This site on a Serratia acetyltransferase posed two chemical problems at once: a largely nonpolar sheet face to cover, and a strand edge whose backbone offered hydrogen bonds amid charged side chains.

Target sequence: MKIVLINAATLPIYRAELAQLLTDAVTHGASVGYDTQIPHEDAESYFHSLRPALAKGELLLWIARDESGVIGTVQLALCQKPNGRNRAEVQKLLVHSRARRNGVGASVDEIAGKNGA

Starting minibinder: EDEAIRLLMRLIRRYIRRRFGLDDEVVDEAVRRIRRGFKRAMKRGRDVTFRLDFKNGKITVRYTENQ

Predicted starting complex, target first:
């Protein structure tokens, strides 16, 4: 697993995977059963909109990658105003459900086989 | 615990420690609050932002839920 710092020039390379990560996180985390889903195109547009802040150094965006692709991300927003340098925001901390599927896979088809003995 | 979450949180720890000049104890508590809040928000399907404010040698961690 590798951590990569994304900038405005490299964001287009990962934008589709980041959008998929956001939509996966909303779907996976929506345990209350609400119908709110983010269309993939809206998720891509959200990440596309980050390029000016990345270019200005107002936002840092990291991804975590493994052999399957992008499985995690986090953003650190930095206040650049002279009276705001004592502030920062951590946002969009996301982990793909496939990076956590070991718990989900443990429930598949084992109920009948384990009690047969 | 997920390795991805662990690595991302270590990276955040390093940056906020450096940016605000924090002692390890102070930054560790801030990171614990962020990690705990993230896990809770993830279970609820909520997106959260953690606002960090350094003042007088201390860091305040506040969160807001995004719709």
């Amino acid at each position: 697993m590798k951590i990569v710092l994304i900038n405005a020039a490299t964001l287009p390379i990962y934008r589709a995977e980041l959008a998929q990560l956001l939509t996966d996180a909303v779907t996976h985390g929506a345990s209350v059963g609400y119908d709110t889903q983010i269309p993939h195109e809206d998720a891509e547009s959200y990440f596309h909109s980050l390029r000016p802040a990345l270019a200005k150094g107002e936002l840092l965006l990291w991804i975590a990658r493994d052999e399957s692709g992008v499985i995690g991300t986090v953003q650190l927003a930095l206040c650049q105003k002279p009276n705001g340098r004592n502030r920062a925001e951590v946002q969009k901390l996301l982990v793909h459900s496939r990076a956590r599927r070991n718990g989900v896979g443990a429930s598949v088809d084992e109920i009948a086989g384990k009690n047969g003995a | 615990e997920d390795e991805a979450i662990r690595l991302l949180m270590r990276l955040i720890r390093r940056y906020i420690r450096r940016r605000f000049g924090l002692d390890d104890e102070v930054v560790d508590e801030a990171v614990r609050r962020i990690r705990r809040g993230f896990k809770r928000a993830m279970k609820r399907g909520r997106d959260v932002t953690f606002r960090l404010d350094f003042k007088n040698g201390k860091i305040t961690v506040r969160y807001t839920e995004n719709q």

The binder laid two helices against the target and paired its first strand with target Asn86, Ala88 and Val90. All structures and binding outcomes here were computed, not measured. Each variant was made from, and compared with, the best design so far, called the template.

## Variant 1

Our model suggested that Glu3→Ile/Leu8→His/Gly45→Thr greatly hindered recognition of the target. Binder Leu8 had rested on target Gly72, Thr73 and Val74. Histidine stayed there, perhaps paying to bury its polar ring. Binder Thr45 also lost glycine's backbone hydrogen bond to target Gly29.

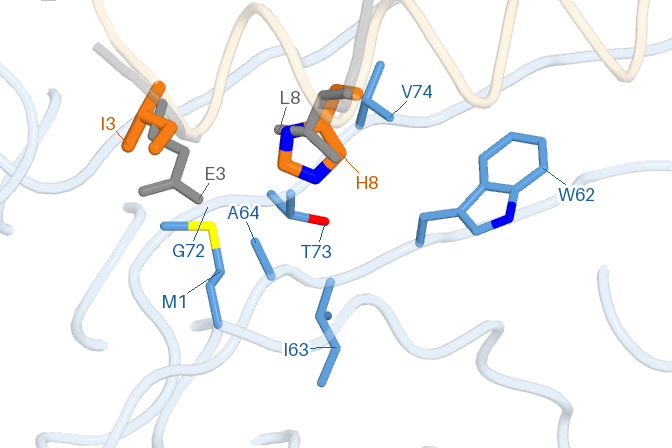
Leu8→His and Glu3→Ile, with old side chains gray, new ones orange, and target residues including Met1 and Val74 blue. Only one of the repeated predictions is pictured each time, with dashes for its possible hydrogen bonds; the text goes by what most predictions agree on, which may be fewer bonds.

## Variant 2

Given Arg19→Pro/Asp47→Lys/Leu52→Met/Phe54→Leu, the binder was predicted to bind far worse. It could not be placed reliably, so explanations are tentative. Proline may have disrupted the first helix, while lysine reversed a charge that had formed a salt bridge with target Lys92.

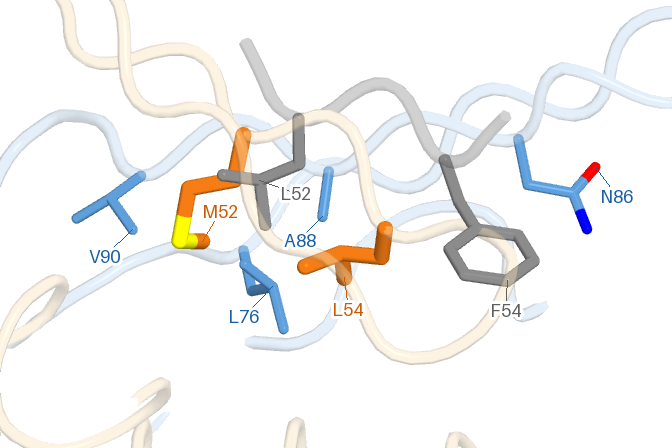
Leu52→Met and Phe54→Leu with target Leu76, Asn86, Ala88 and Val90.

## Variant 3

With Glu3→Leu/Leu8→Tyr/Ile12→Glu, binding dropped sharply, per the model. The binder shifted, and its Tyr8 left leucine's patch for target Val90 and Leu93. Binder Glu12 put a charge against target Trp62, probably a poor substitute for nonpolar isoleucine.

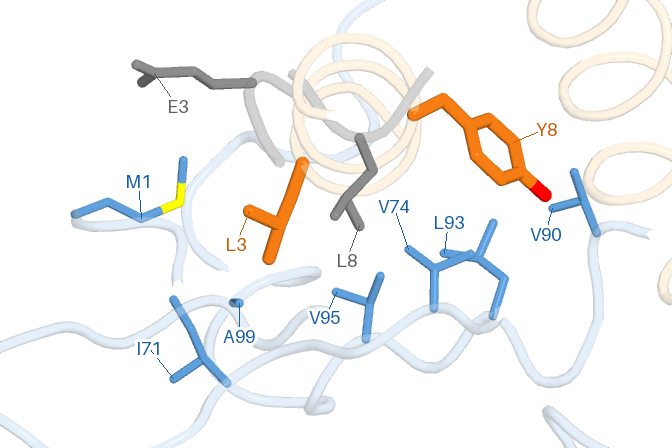
Leu8→Tyr and Glu3→Leu with target Met1, Val90, Leu93 and Val95.

## Variant 4

Scoring Ala4→Glu/Phe38→Trp/Arg44→Tyr/Leu52→Tyr suggested much poorer binding. Binder Ala4 had touched target Met1, and binder Phe38 had leaned on target Leu93. Added charge or bulk may have spoiled these nonpolar contacts, but no dependable arrangement emerged.

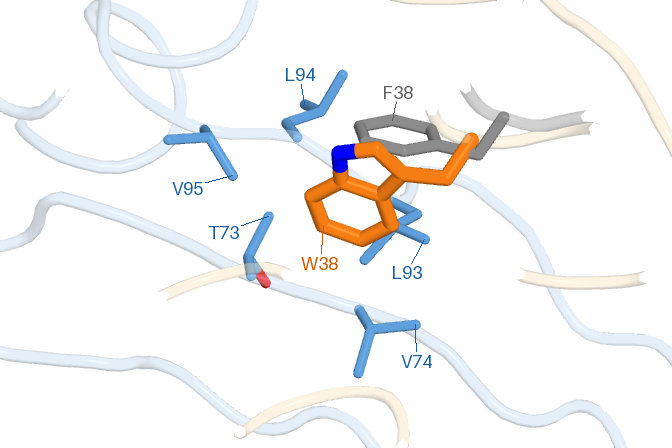
Phe38→Trp, overlaid on the template's pose, near target Val74, Leu93 and Val95.

## Variant 5

Our model suggested that Leu8→Tyr/Phe20→Pro/Leu52→Met/Asp53→Phe severely impaired recognition. Binder Tyr8 gained hydrogen bonds to the backbone of target Gly72 and Thr73, but binder Pro20 gave up phenylalanine's packing against target Asn86 and Ala88. The binder moved, separating its Tyr15 from target Trp62. Such losses may have outweighed the new bonds.

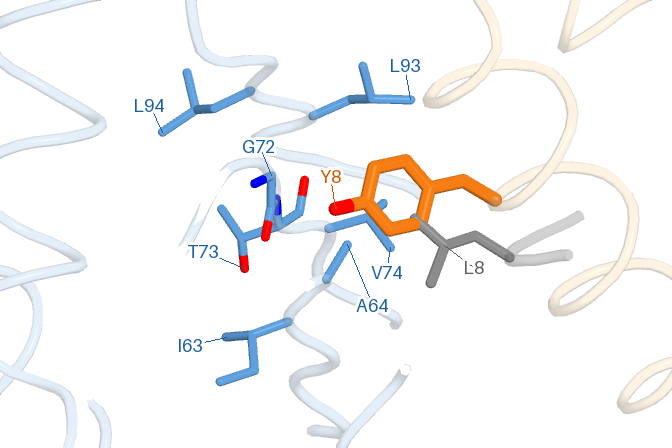
Leu8→Tyr with target Gly72, Thr73, Val74 and Leu93.

## Variant 6

Given Phe20→Val/Phe50→Ile/Leu52→Phe, the binder was expected to bind much more weakly. The edits removed rings that had covered target Asn86, Ala88 and Val90, and added one at binder position 52. All stayed nonpolar, hinting that shape mattered, though the new placement was too uncertain to interpret.

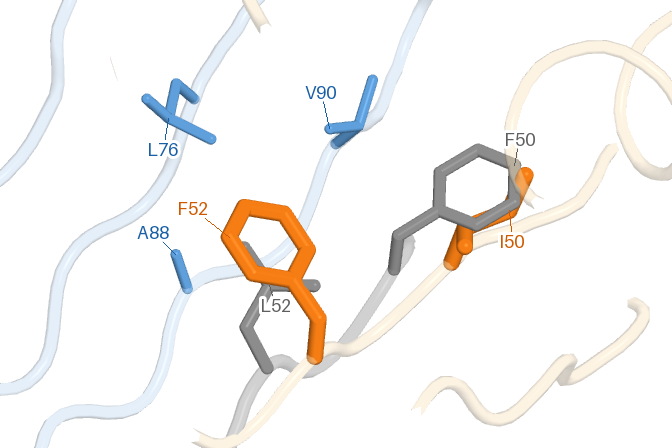
Leu52→Phe and Phe50→Ile with target Leu76, Ala88 and Val90.

## Variant 7

With Leu8→Lys/Phe38→Leu/Asp53→Arg, modelled binding fell steeply. No trustworthy complex resulted. In the template's arrangement, binder Lys8 would carry a charge into a nonpolar patch and binder Arg53 would face the like charge of target Arg87, both plausible penalties.

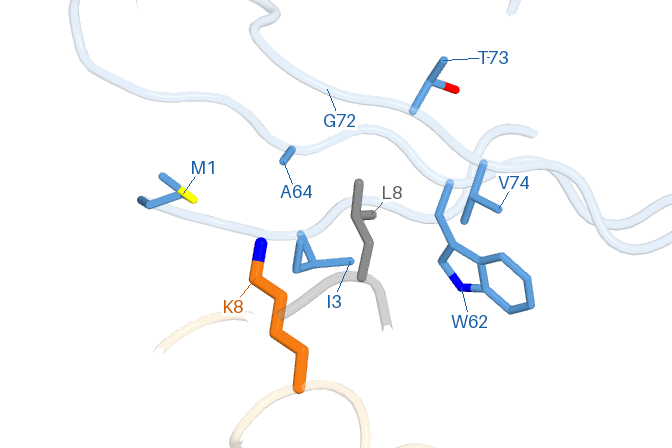
Leu8→Lys, overlaid on the template's pose, near target Ile3, Trp62 and Val74.

## Variant 8

Scoring Glu3→Met/Tyr15→Phe/Phe50→Lys/Asp53→His pointed to far poorer binding. The binder's ring at 15 traded target Trp62 for Leu78. Binder Lys50 kept the backbone bond to target Val90 but lost the packing, and binder His53 lacked aspartate's hydrogen bond to target Asn86. Any of these could have contributed.

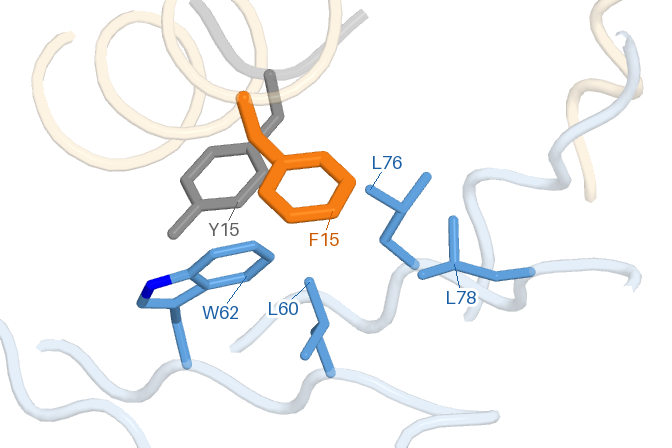
Tyr15→Phe with target Leu60, Trp62, Leu76 and Leu78.

## Variant 9

Our model suggested that Met9→Asn/Ile12→Leu/Lys43→Ile/Arg44→Tyr strongly hindered recognition. Binder Leu12 met target Trp62 and Val74 as isoleucine had, and the other edited positions lost only glancing contacts. These changes did not explain so large a drop.

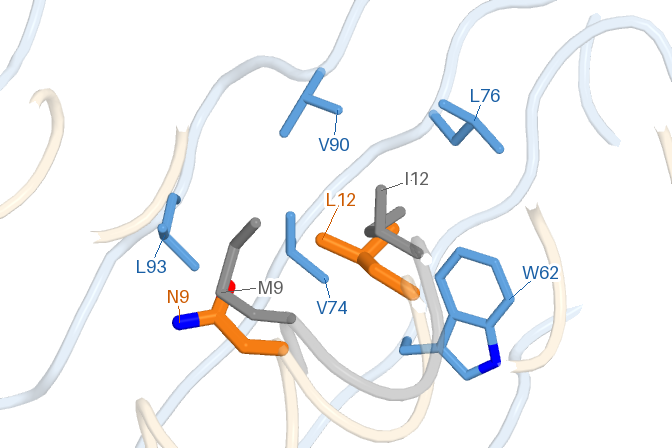
Ile12→Leu and Met9→Asn with target Trp62, Val74 and Leu93.

## Variant 10

Given Ala4→Val, the binder was predicted to bind better. Valine kept alanine's contact with target Met1 and also reached target Val95. Its extra methyl groups probably filled nonpolar space, enough to offset losses elsewhere, including binder Asp53's hydrogen bond to target Asn86. This variant replaced the starting design as the template.

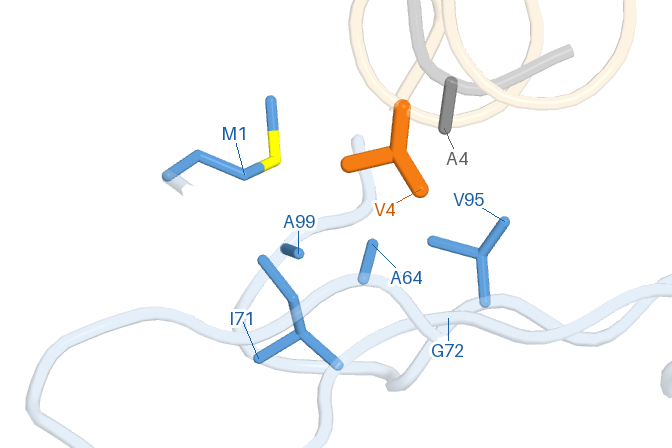
Ala4→Val with target Met1, Ile71 and Val95.

## Variant 11

With Leu11→Met/Arg51→His/Asp53→Glu, binding rose, per the model. Binder Arg51 had sat near positively charged target Arg87; histidine removed that pairing and hydrogen-bonded to target Glu89. The binder's longer Glu53 settled against target Arg87, while its Met11 kept leucine's partners, target Ile3 and Trp62. Better charge matching may have helped, though no edit was tested alone. All three entered the template.

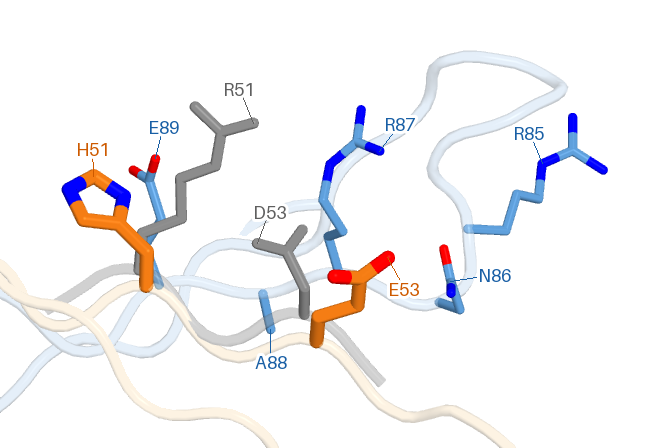
Arg51→His and Asp53→Glu with target Asn86, Arg87 and Glu89.

## Variant 12

Scoring Leu8→Asn/Arg46→Glu/Phe50→Trp suggested poorer binding. Binder Leu8 had spanned a broad patch including target Ile3, Trp62 and Ala64, whereas polar asparagine reached only target Thr73 and Val74, a likely cost. Binder Trp50 preserved the backbone bond to target Val90.

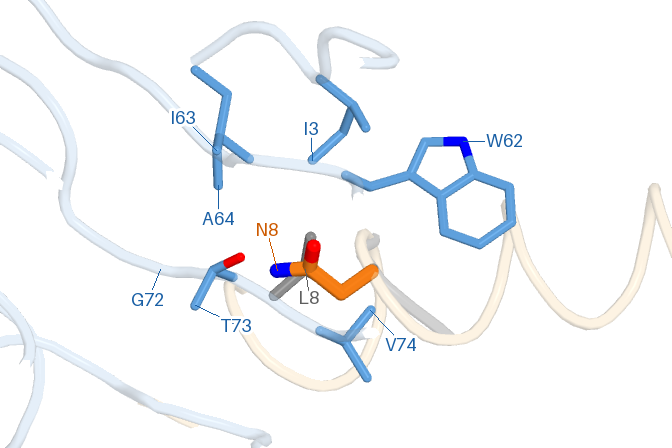
Leu8→Asn with target Ile3, Trp62, Ala64, Thr73 and Val74.

## Variant 13

Our model suggested that Val4→Phe/Leu8→Ser/His51→Tyr greatly weakened recognition. The binder shifted, its Phe4 spreading onto target Ala64, Gly72 and Thr73, previously covered by binder Leu8. The small serine held only target Trp62, and binder Tyr51 lacked histidine's hydrogen bond to target Glu89. The larger residue at 4 apparently could not compensate.

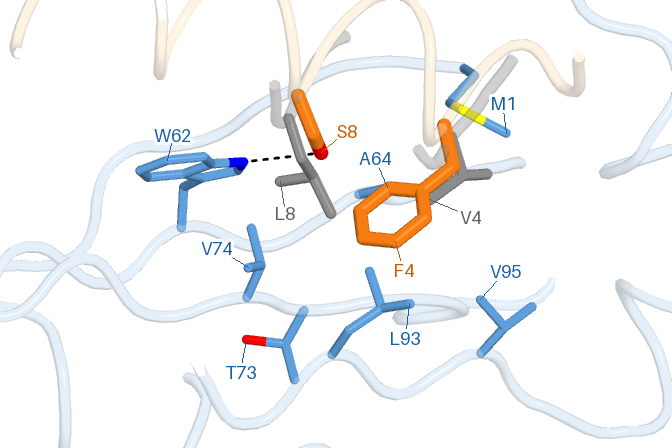
Val4→Phe and Leu8→Ser with target Met1, Trp62, Ala64 and Val95.

## Variant 14

Given Glu1→Gln/Asp2→Asn/Ile34→Met/Arg46→Lys, the binder was expected to bind better. Binder Met34 kept isoleucine's contact with target Val90, while binder Gln1 lost a backbone bond to target Ala99. The other two new residues had no stable target partner. The contacts left the gain unexplained, but all four edits joined the template.

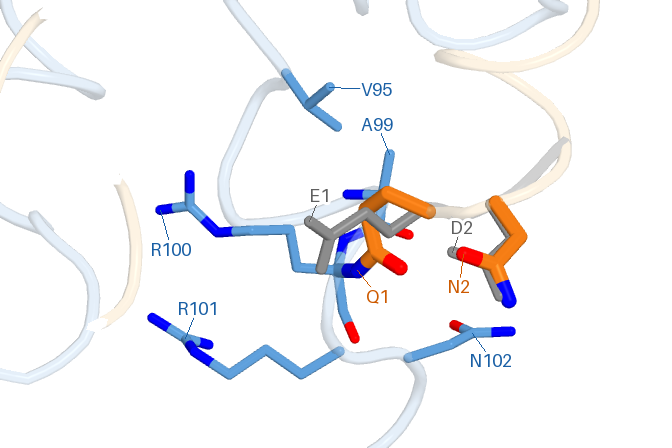
Glu1→Gln and Asp2→Asn with target Ala99, Arg100 and Arg101.

## Variant 15

With Phe54→His, binding held roughly steady, per the model. Histidine lost the packing against target Arg87 but kept the hydrogen bonds to target Asn86. These came from the binder's backbone, which may explain the tolerance. The template retained phenylalanine.

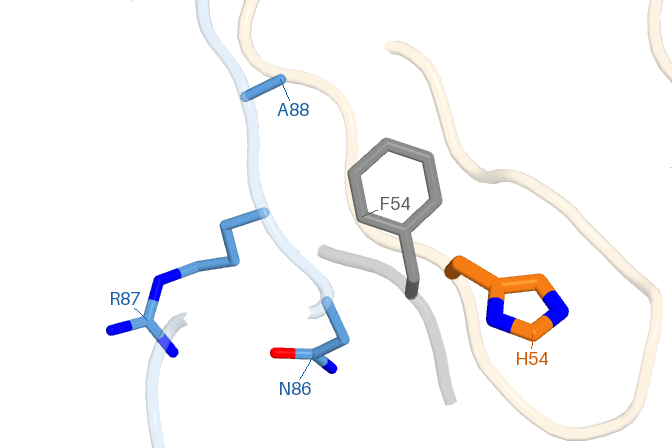
Phe54→His with target Asn86, Arg87 and Ala88.

## Variant 16

Scoring Leu8→Phe/Arg44→Phe/Leu52→Glu suggested far weaker binding. Binder Phe8 touched more of the target than leucine had, yet binder Tyr15 lost target Trp62. Binder Glu52 kept its backbone bond to target Ala88 but brought charge into a previously nonpolar position. Crowding or charge burial may have been responsible.

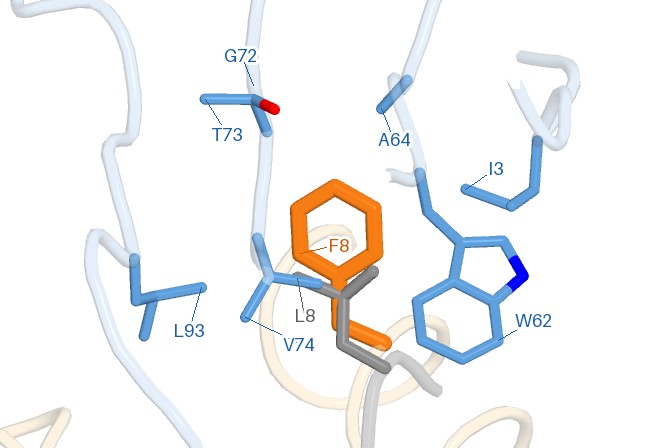
Leu8→Phe with target Ile3, Trp62, Val74 and Leu93.

## The resulting design

Variant 14 was the best overall, predicted to bind far better than the start and with a confidently modelled interface. It carried Glu1→Gln/Asp2→Asn/Ala4→Val/Leu11→Met/Ile34→Met/Arg46→Lys/Arg51→His/Asp53→Glu.

Final sequence: QNEVIRLLMRMIRRYIRRRFGLDDEVVDEAVRRMRRGFKRAMKRGKDVTFHLEFKNGKITVRYTENQ

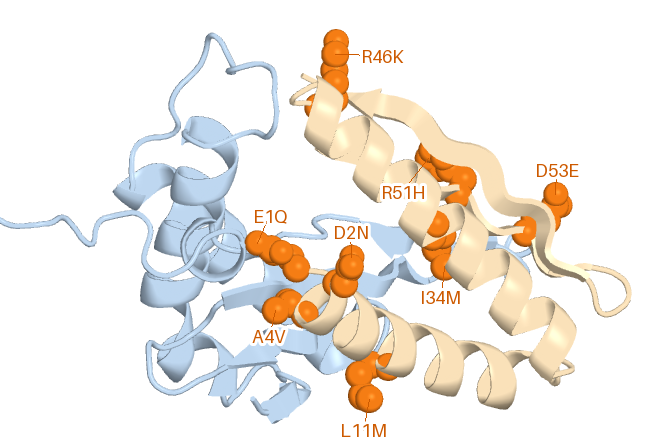
The final complex, with the target pale blue, the binder pale orange, and side chains that differ from the start as orange spheres.

## What this target wants

The predictions favored a nonpolar face on the binder's first helix: Val4 against target Met1 and Val95, Leu8, Met11 and Ile12 over the patch around target Trp62 and Val74, and Tyr15 by target Leu60 and Leu76. Valine at 4 was the only individually demonstrated gain. Every variant replacing binder Leu8 fared worse, though each carried other edits. On the second helix, binder Met34 and Phe38 covered target Val90 and Leu93.

Along the strand, the favored designs paired the backbone of binder positions 50, 52 and 54 with target Val90, Ala88 and Asn86. They kept Phe50 and Leu52, while position 54 tolerated histidine. Binder Asp47, His51 and Glu53 complemented target Lys92, Glu89 and Arg87, respectively.

With the caution due to combined edits, the predictions argued against polar or aromatic residues at binder position 8, charges at 12, 50 or 52, proline in the first helix, and positive side chains facing target Arg87 or Lys92.